The target is an AlpA family phage regulatory protein from Pseudomonadota.

Target sequence: MEEKAATADMLPGTGYLRLAQIIGRPATRGRPATPPIIPVSRSTWWAGVKSGRYPQPTHVLGPRITAWRVEDVRSLIEQHGIMRTLR

Starting minibinder sequence: MSKEEIKETKKYIKKFKKIAKKMEEKGPDEDLTEKELKVLKKLYKMAGMPEEEKGIFERYKNPKTLSPEEFDNLMDLAEYVVFKLEKLIDKAEQ

A model of the two together, with the target as the first chain:
Amino acid sequence: MEEKAATADMLPGTGYLRLAQIIGRPATRGRPATPPIIPVSRSTWWAGVKSGRYPQPTHVLGPRITAWRVEDVRSLIEQHGIMRTLR
Amino acid sequence: MSKEEIKETKKYIKKFKKIAKKMEEKGPDEDLTEKELKVLKKLYKMAGMPEEEKGIFERYKNPKTLSPEEFDNLMDLAEYVVFKLEKLIDKAEQ
């Protein structure tokens, strides 16, 4: 039950996510791995952003900060889960 | 964009995609080489992104000094820059 890992209900209700928070990242230099919410490669993610399959980023937090709105990521998770159950 | 600008931009995007794939496979434990940093800097210039992020570009002269967070910010921004350049190329070739 508590290993439902990276579900929509673990996201903050509002706010922004960085790419590493969305697709995860491996452990680095004494930092533990960040589990993925949407387990795709970085290349797959950006191809989806370009095609419109994944949401566009924003830079409202700063010109060097590429971030995604939590609401957009939540919608993606819920859409993905629905599609998998509608076999 | 001219045909020559498109060709040069595609060349650097291809170089970046090899860098990004390497980083995806190895994670941020491997620092970028000086050559790889020059590719990113060139892409930033092509996209019109300011070089006045002074602290980051100055540290790029010594790639071993990037913190994991600085590394992530650099790669995320570089991927965004490439995304923008690809859209510009698609529009120009339409």

All structures and outcomes here are computed predictions, not laboratory measurements.

## Variant 1

Q: With the starting binder as the reference, what does Asp29Trp/Glu79Val/Phe83Glu do?

A: Predicted affinity falls sharply, and the variant cannot be placed reliably. In the reference, loop residue Asp29 hydrogen-bonds to the target's Arg29 backbone. On helix 4, Glu79 engages target Arg42 and Trp46, while Phe83 lies against target Trp46, Val49 and Lys50. Valine cannot make glutamate's polar bonds, and a charge at 83 probably suits that largely nonpolar patch poorly.

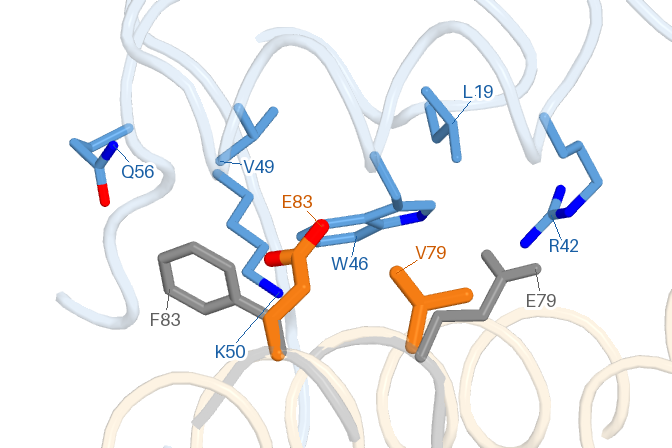
Phe83Glu and Glu79Val laid onto the reference pose, with old side chains gray, new ones orange, and target residues including Arg42, Trp46 and Val49 blue. Throughout, dashed lines are the polar contacts of just the one model drawn; the text goes by what most predictions agree on, which may be fewer bonds.

## Variant 2

Q: How does Ser67Trp/Glu79Ile/Tyr80His fare?

A: It comes out far behind in the prediction, without a dependable pose. Loop residue Ser67 only grazes target Arg29, but Tyr80 rests against target Trp46, Pro57 and His59. Histidine offers less ring surface, and isoleucine cannot keep Glu79's salt bridge to target Arg42; either could matter.

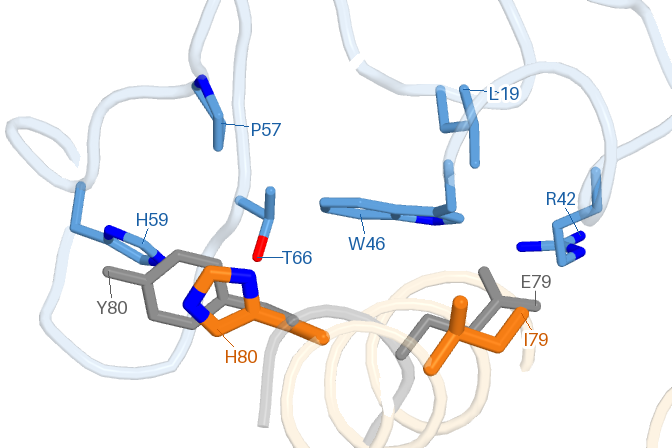
Tyr80His and Glu79Ile beside target Arg42, Trp46, Pro57 and His59.

## Variant 3

Q: What follows from Asp76Lys/Phe83Gln?

A: The pair is predicted to be very harmful, and no trustworthy complex emerges. Asp76, on helix 4, forms a salt bridge with target Arg42, which lysine would probably repel. Glutamine at 83 also removes the ring that covers target Trp46 and Val49.

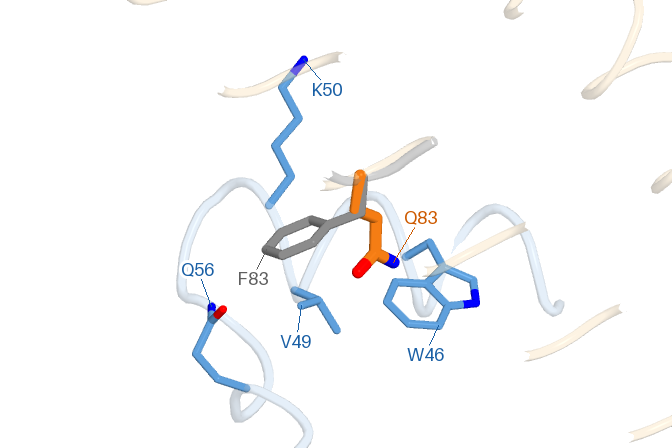
Phe83Gln laid onto the reference pose, near target Trp46, Val49 and Lys50.

## Variant 4

Q: What happens with Glu79Tyr/Phe83Trp?

A: Predicted affinity rises, and this becomes the reference. Tyr79 gives up the salt bridge to target Arg42 and the hydrogen bond to target Trp46, but lies against both residues. Trp83 keeps phenylalanine's contacts and extends to target Gln56 and Pro57, while binder Glu69 gains a salt bridge to target Arg31. Broader aromatic packing may explain the gain, though neither substitution is tested alone.

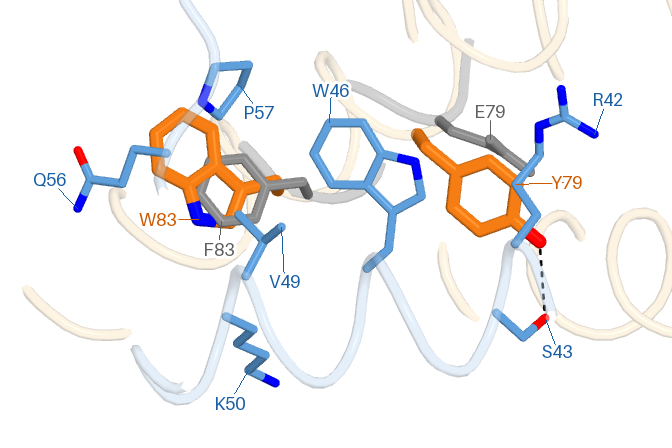
Phe83Trp and Glu79Tyr with target Arg42, Trp46, Gln56 and Pro57.

## Variant 5

Q: How does Pro68Glu/Trp83Tyr compare?

A: It comes out ahead in the prediction and is carried forward. Early in helix 4, Pro68 simply rests on target Thr28; Glu68 hydrogen-bonds to it and forms salt bridges with target Arg25 and Arg31, as binder Glu69 loses its bridge to the latter. Tyr83 leaves target Pro57 but still covers Trp46, Val49 and Lys50, and hydrogen-bonds to Gln56. Binder Asp76 also gains a bridge to target Arg18. Both an acid facing a basic loop and a ring with a polar tip could contribute.

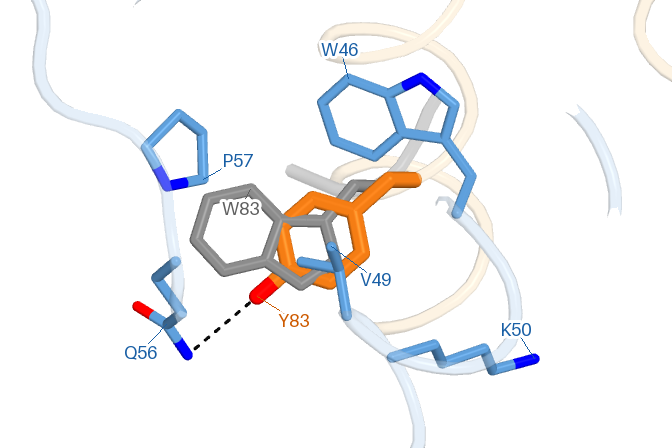
Trp83Tyr among target Trp46, Val49, Lys50, Gln56 and Pro57.

## Variant 6

Q: What is the effect of Leu77Asn/Tyr79Glu?

A: Predicted affinity falls steeply. Leu77, on helix 4, lightly brushes target His59, Pro63, Arg64 and Thr66; Asn77 hydrogen-bonds to Thr66 and the Arg64 backbone. Glu79 here touches only target Trp46, and binder Glu53 loses its salt bridge to target Arg64. The new hydrogen bonds may not repay the cost of taking asparagine out of water.

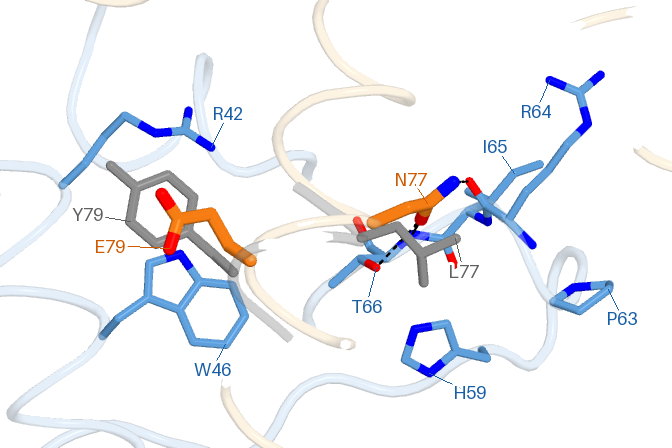
Leu77Asn and Tyr79Glu with target Arg42, Trp46, Arg64 and Thr66.

## Variant 7

Q: Where does Tyr79Glu/Tyr83Phe land?

A: It comes out behind in the prediction. Glu79 keeps tyrosine's packing and adds a salt bridge to target Arg42 and a hydrogen bond to target Trp46. Phe83 keeps its packing too but, lacking a hydroxyl, loses the hydrogen bond to target Gln56. That is a plausible cost, although binder Glu24 also loses its bond to target Ser43.

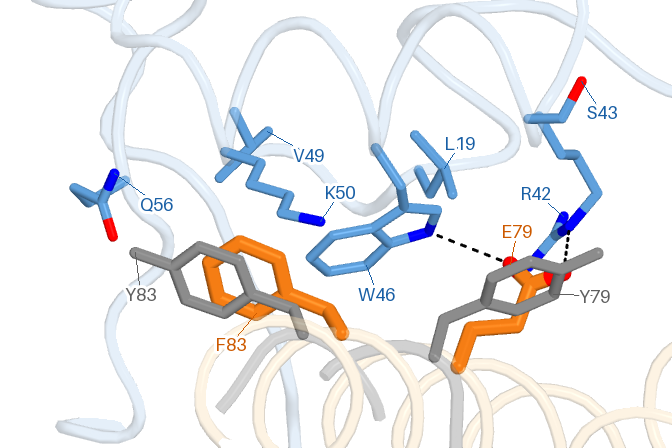
Tyr83Phe and Tyr79Glu near target Arg42, Trp46 and Gln56.

## Variant 8

Q: What about Leu77Asn/Tyr79Asp?

A: This pair is predicted to be strongly harmful. Asp79 makes polar bonds to target Arg42 and Trp46 where tyrosine only packs, and Asn77 bonds to target Thr66. However, binder Glu24, Asp29 and Glu53 lose contacts with target Ser43, Thr28 and Arg64, respectively. Asparagine at 77, shared with variant 6, is a reasonable suspect.

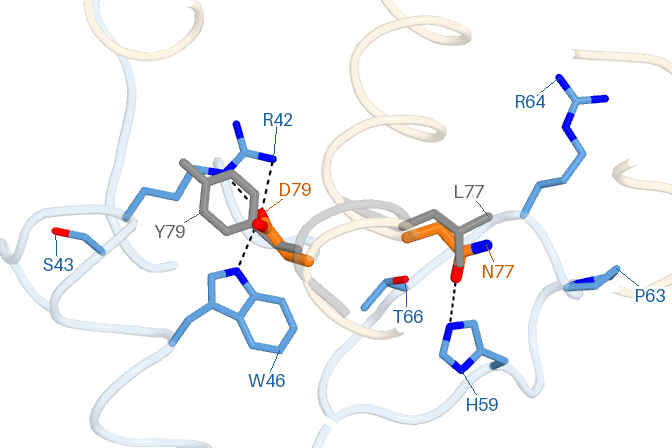
Leu77Asn and Tyr79Asp beside target Arg42, Trp46 and Thr66.

## Variant 9

Q: How does the binder respond to Leu77Met/Tyr79Lys?

A: Its predicted affinity falls a long way, and its placement becomes uncertain. Lysine replaces a ring lying against target Arg42 with a like charge, so repulsion is plausible. Methionine's share cannot be separated out.

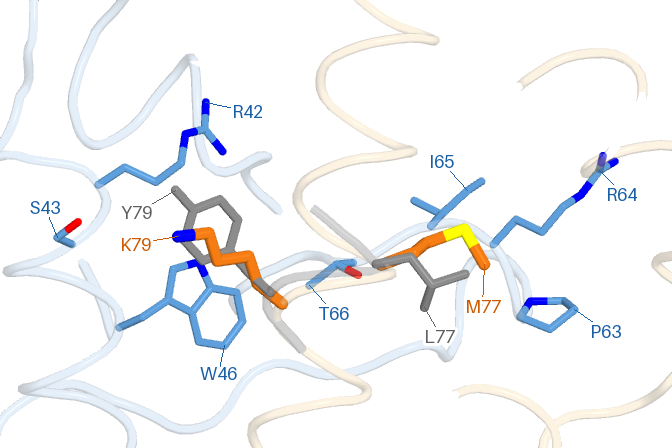
Tyr79Lys and Leu77Met with target Arg42, Trp46, Pro63 and Arg64.

## Variant 10

Q: What does Glu53Phe/Met75Leu/Tyr79Glu do?

A: The combination is predicted to be helpful and becomes the reference. On helix 4, Leu75 settles against target Arg42, whereas methionine has no steady contact. Glu79 regains its salt bridge to that arginine and its hydrogen bond to target Trp46. On helix 3, Phe53 gives up glutamate's bridge to target Arg64 and finds no lasting partner.

Elsewhere, binder Glu69 pairs with target Arg18, while binder Pro28 and Asp29 leave target Thr28. A closer fit around target Arg42 may outweigh the losses, but no single substitution can take the credit.

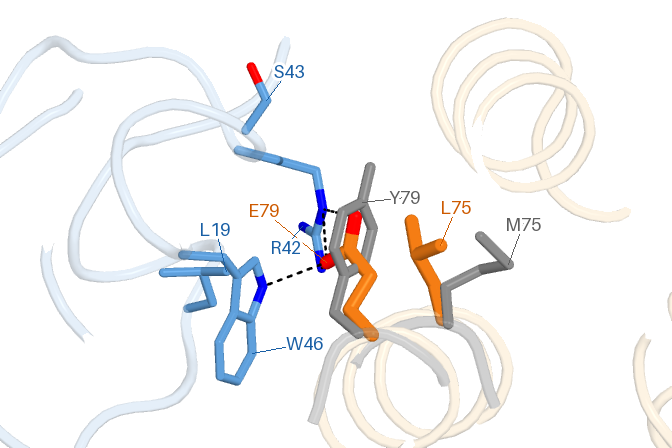
Tyr79Glu and Met75Leu near target Leu19, Arg42, Ser43 and Trp46.

## Variant 11

Q: How does Leu77Pro/Tyr80Phe fare?

A: It comes out far behind in the prediction, with no reliable arrangement of the complex. Proline at 77 lacks a backbone amide hydrogen and probably distorts helix 4, which carries most of the interface. Phenylalanine retains the ring at 80, so the worth of that tyrosine's hydroxyl remains unclear.

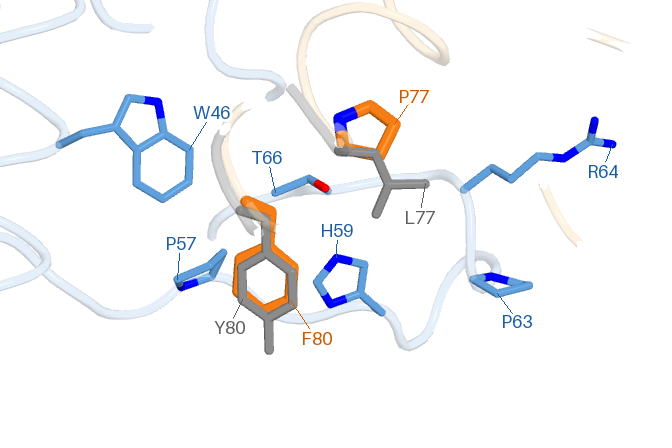
Tyr80Phe and Leu77Pro beside target Trp46, Pro57, His59 and Arg64.

## Variant 12

Q: What comes of Leu75Tyr/Tyr83Phe?

A: Predicted affinity falls markedly. Tyr75 touches target Arg42 as leucine does, but Phe83 again lacks the hydrogen bond to target Gln56. Binder Glu69 loses its bridge to target Arg18, while binder Pro28 and Phe53 gain packing. Together with variant 7, this suggests that the hydroxyl at 83 matters, though added bulk at 75 may also cost something.

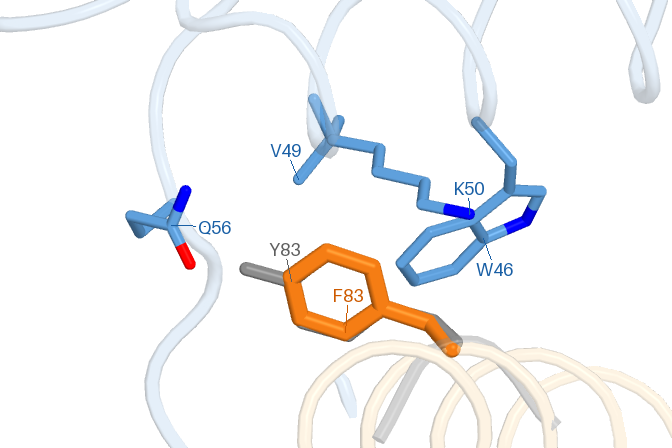
Tyr83Phe with target Trp46, Val49, Lys50 and Gln56.

## Variant 13

Q: Where does Asp72Gln/Leu75Trp/Glu79Tyr stand?

A: The set is predicted to be harmful. On helix 4, Gln72 trades aspartate's salt bridge with target Arg25 for contact with target Arg18. Trp75 fails to keep leucine's hold on target Arg42, and Tyr79 packs without glutamate's polar bonds. Removing acids probably suits this arginine-rich surface poorly, although variant 4 shows that Tyr79 can be accommodated.

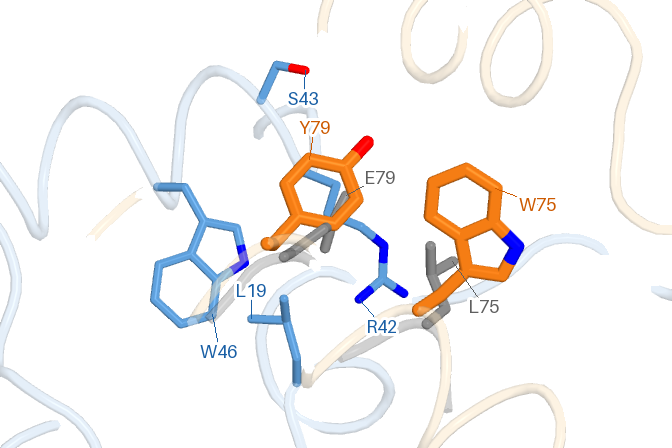
Glu79Tyr and Leu75Trp near target Arg42, Ser43 and Trp46.

## Variant 14

Q: What happens with Asp72Trp/Glu79Trp?

A: Predicted affinity falls heavily. Trp72 lies against target Arg25 and Arg42, and Trp79 against target Arg42, Ser43 and Trp46, but the replaced acids' salt bridges are gone. Binder Glu68 and Glu69 also lose bridges, though Glu24 gains one. Extra ring surface apparently does not make up for the lost charge pairing.

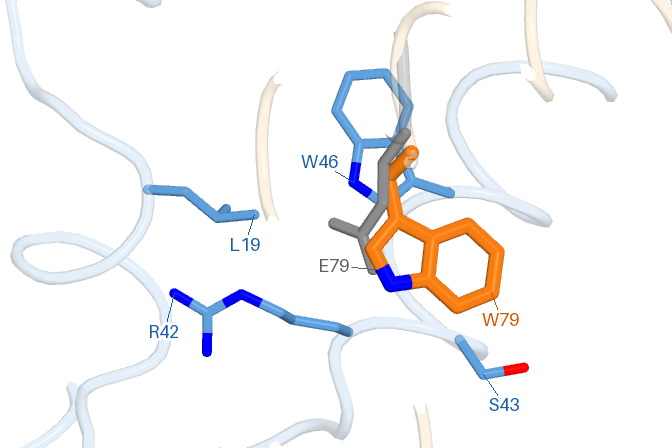
Glu79Trp beside target Leu19, Arg42, Ser43 and Trp46.

## Variant 15

Q: How does Leu77Met/Asp90Leu compare?

A: In the prediction it comes out far behind. Met77, like leucine, only skims the target. Late in helix 4, Leu90 still touches target Lys50 but cannot form aspartate's salt bridge. That loss may matter, yet binder Glu86 picks up a bridge to the same lysine, so the contacts do not explain so large a drop.

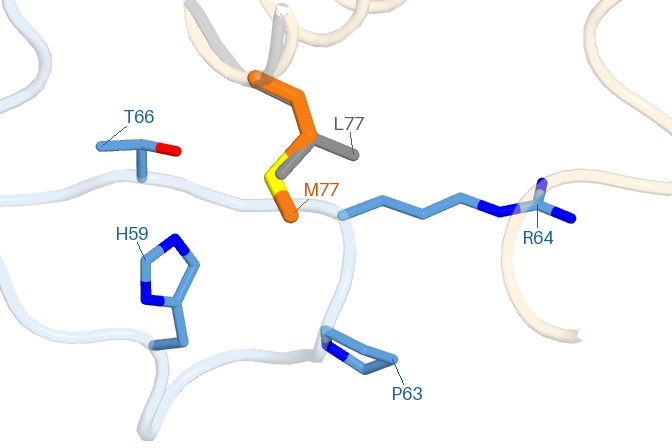
Leu77Met with target His59, Pro63, Arg64 and Thr66.

## Variant 16

Q: What is the effect of Tyr80Gln/Tyr83His?

A: It is predicted to be very harmful, leaving no credible pose. Both reference tyrosines lean on target Trp46 and its neighbours. Smaller, more polar side chains probably cover this patch inadequately.

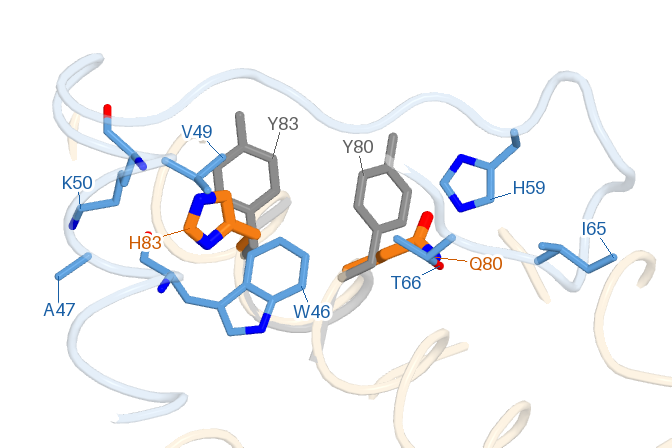
Tyr83His and Tyr80Gln laid onto the reference pose, near target Trp46, Val49 and His59.

## Variant 17

Q: What follows from Asp76Ser/Asp90Tyr?

A: Predicted affinity falls. Ser76 holds target Arg42 by a hydrogen bond in place of a salt bridge, and Tyr90 loses aspartate's pairing with target Lys50 without finding a steady partner. Weaker charge complementarity is the likely cause.

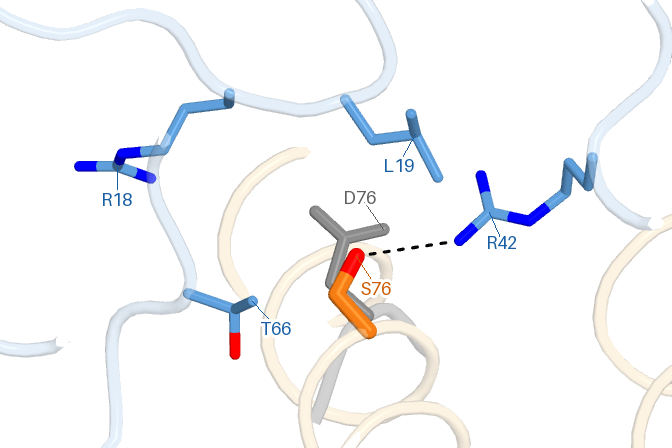
Asp76Ser among target Arg18, Leu19, Arg42 and Thr66.

## Variant 18

Q: How does Glu68Pro/Leu77Asn fare?

A: The variant comes out well behind in the prediction, by a large margin. Pro68 still touches target Arg31 but loses the salt bridge to Arg25 and the hydrogen bond to Thr28. Asn77 swaps leucine's light contacts for a bond to the target's Pro63 backbone. Both the missing acid and the polar side chain at 77 may contribute.

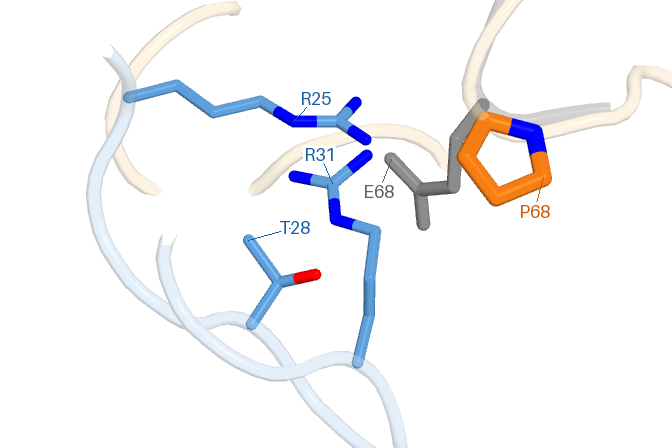
Glu68Pro beside target Arg25, Thr28 and Arg31.

## Variant 19

Q: What does Glu69Tyr/Asp90Gln do?

A: Predicted affinity falls sharply. On helix 4, Tyr69 stays against target Arg18 and bonds to it through the binder backbone, but glutamate's salt bridge is gone. Gln90 scarcely reaches target Lys50, aspartate's partner. Losing charge pairs at both ends of the helix probably accounts for the result.

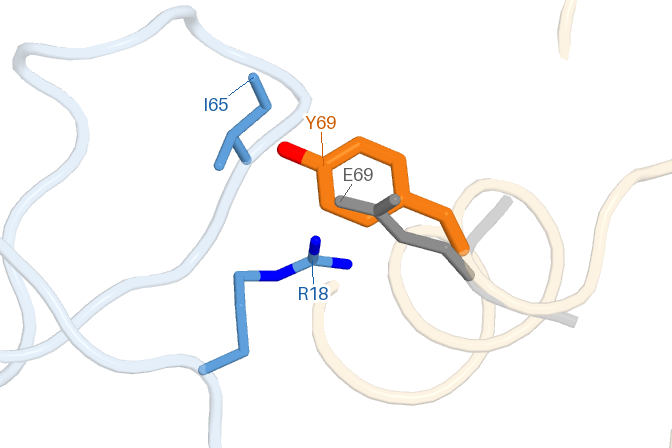
Glu69Tyr with target Arg18 and Ile65.

## What the predictions favor

The best design overall is variant 10, with predicted affinity far above the start and a confidently modelled interface. It carries Glu53Phe/Pro68Glu/Met75Leu/Phe83Tyr, with position 79 back at glutamate.

Final sequence: MSKEEIKETKKYIKKFKKIAKKMEEKGPDEDLTEKELKVLKKLYKMAGMPEEFKGIFERYKNPKTLSEEEFDNLLDLAEYVVYKLEKLIDKAEQ

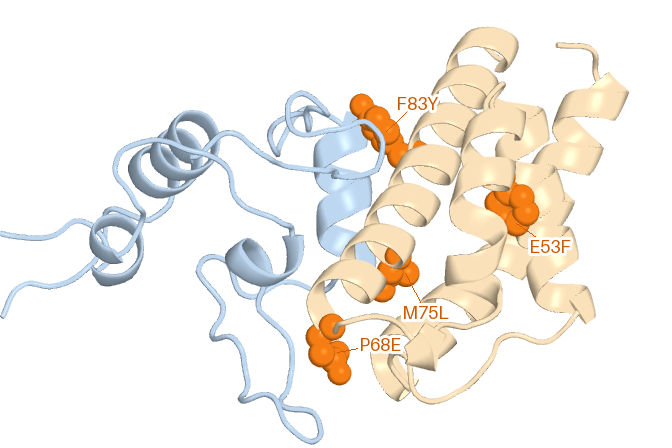
The whole final complex, with the target pale blue, the binder pale orange and side chains that differ from the start as orange spheres.

The predictions favor a binder whose helix 4 sets acids against the target's basic residues: Glu68 and Asp72 facing Arg25, Glu69 facing Arg18, Asp76 and Glu79 facing Arg42, and Asp90 facing Lys50. They also favor aromatic rings at binder positions 80 and 83 around target Trp46, preferably tyrosine at 83 to bond with target Gln56. Leucine appears to suit binder positions 75 and 77, and 79 can accommodate tyrosine as well as glutamate.

Because the substitutions come in groups, these individual preferences are inferences. On that basis, the predictions argue against lysine facing target Arg42, smaller polar side chains at binder 80 or 83, and neutral replacements for the acids at 68, 69, 72, 76 and 90. They also disfavor asparagine, methionine or proline in place of binder Leu77, however lightly it touches the target.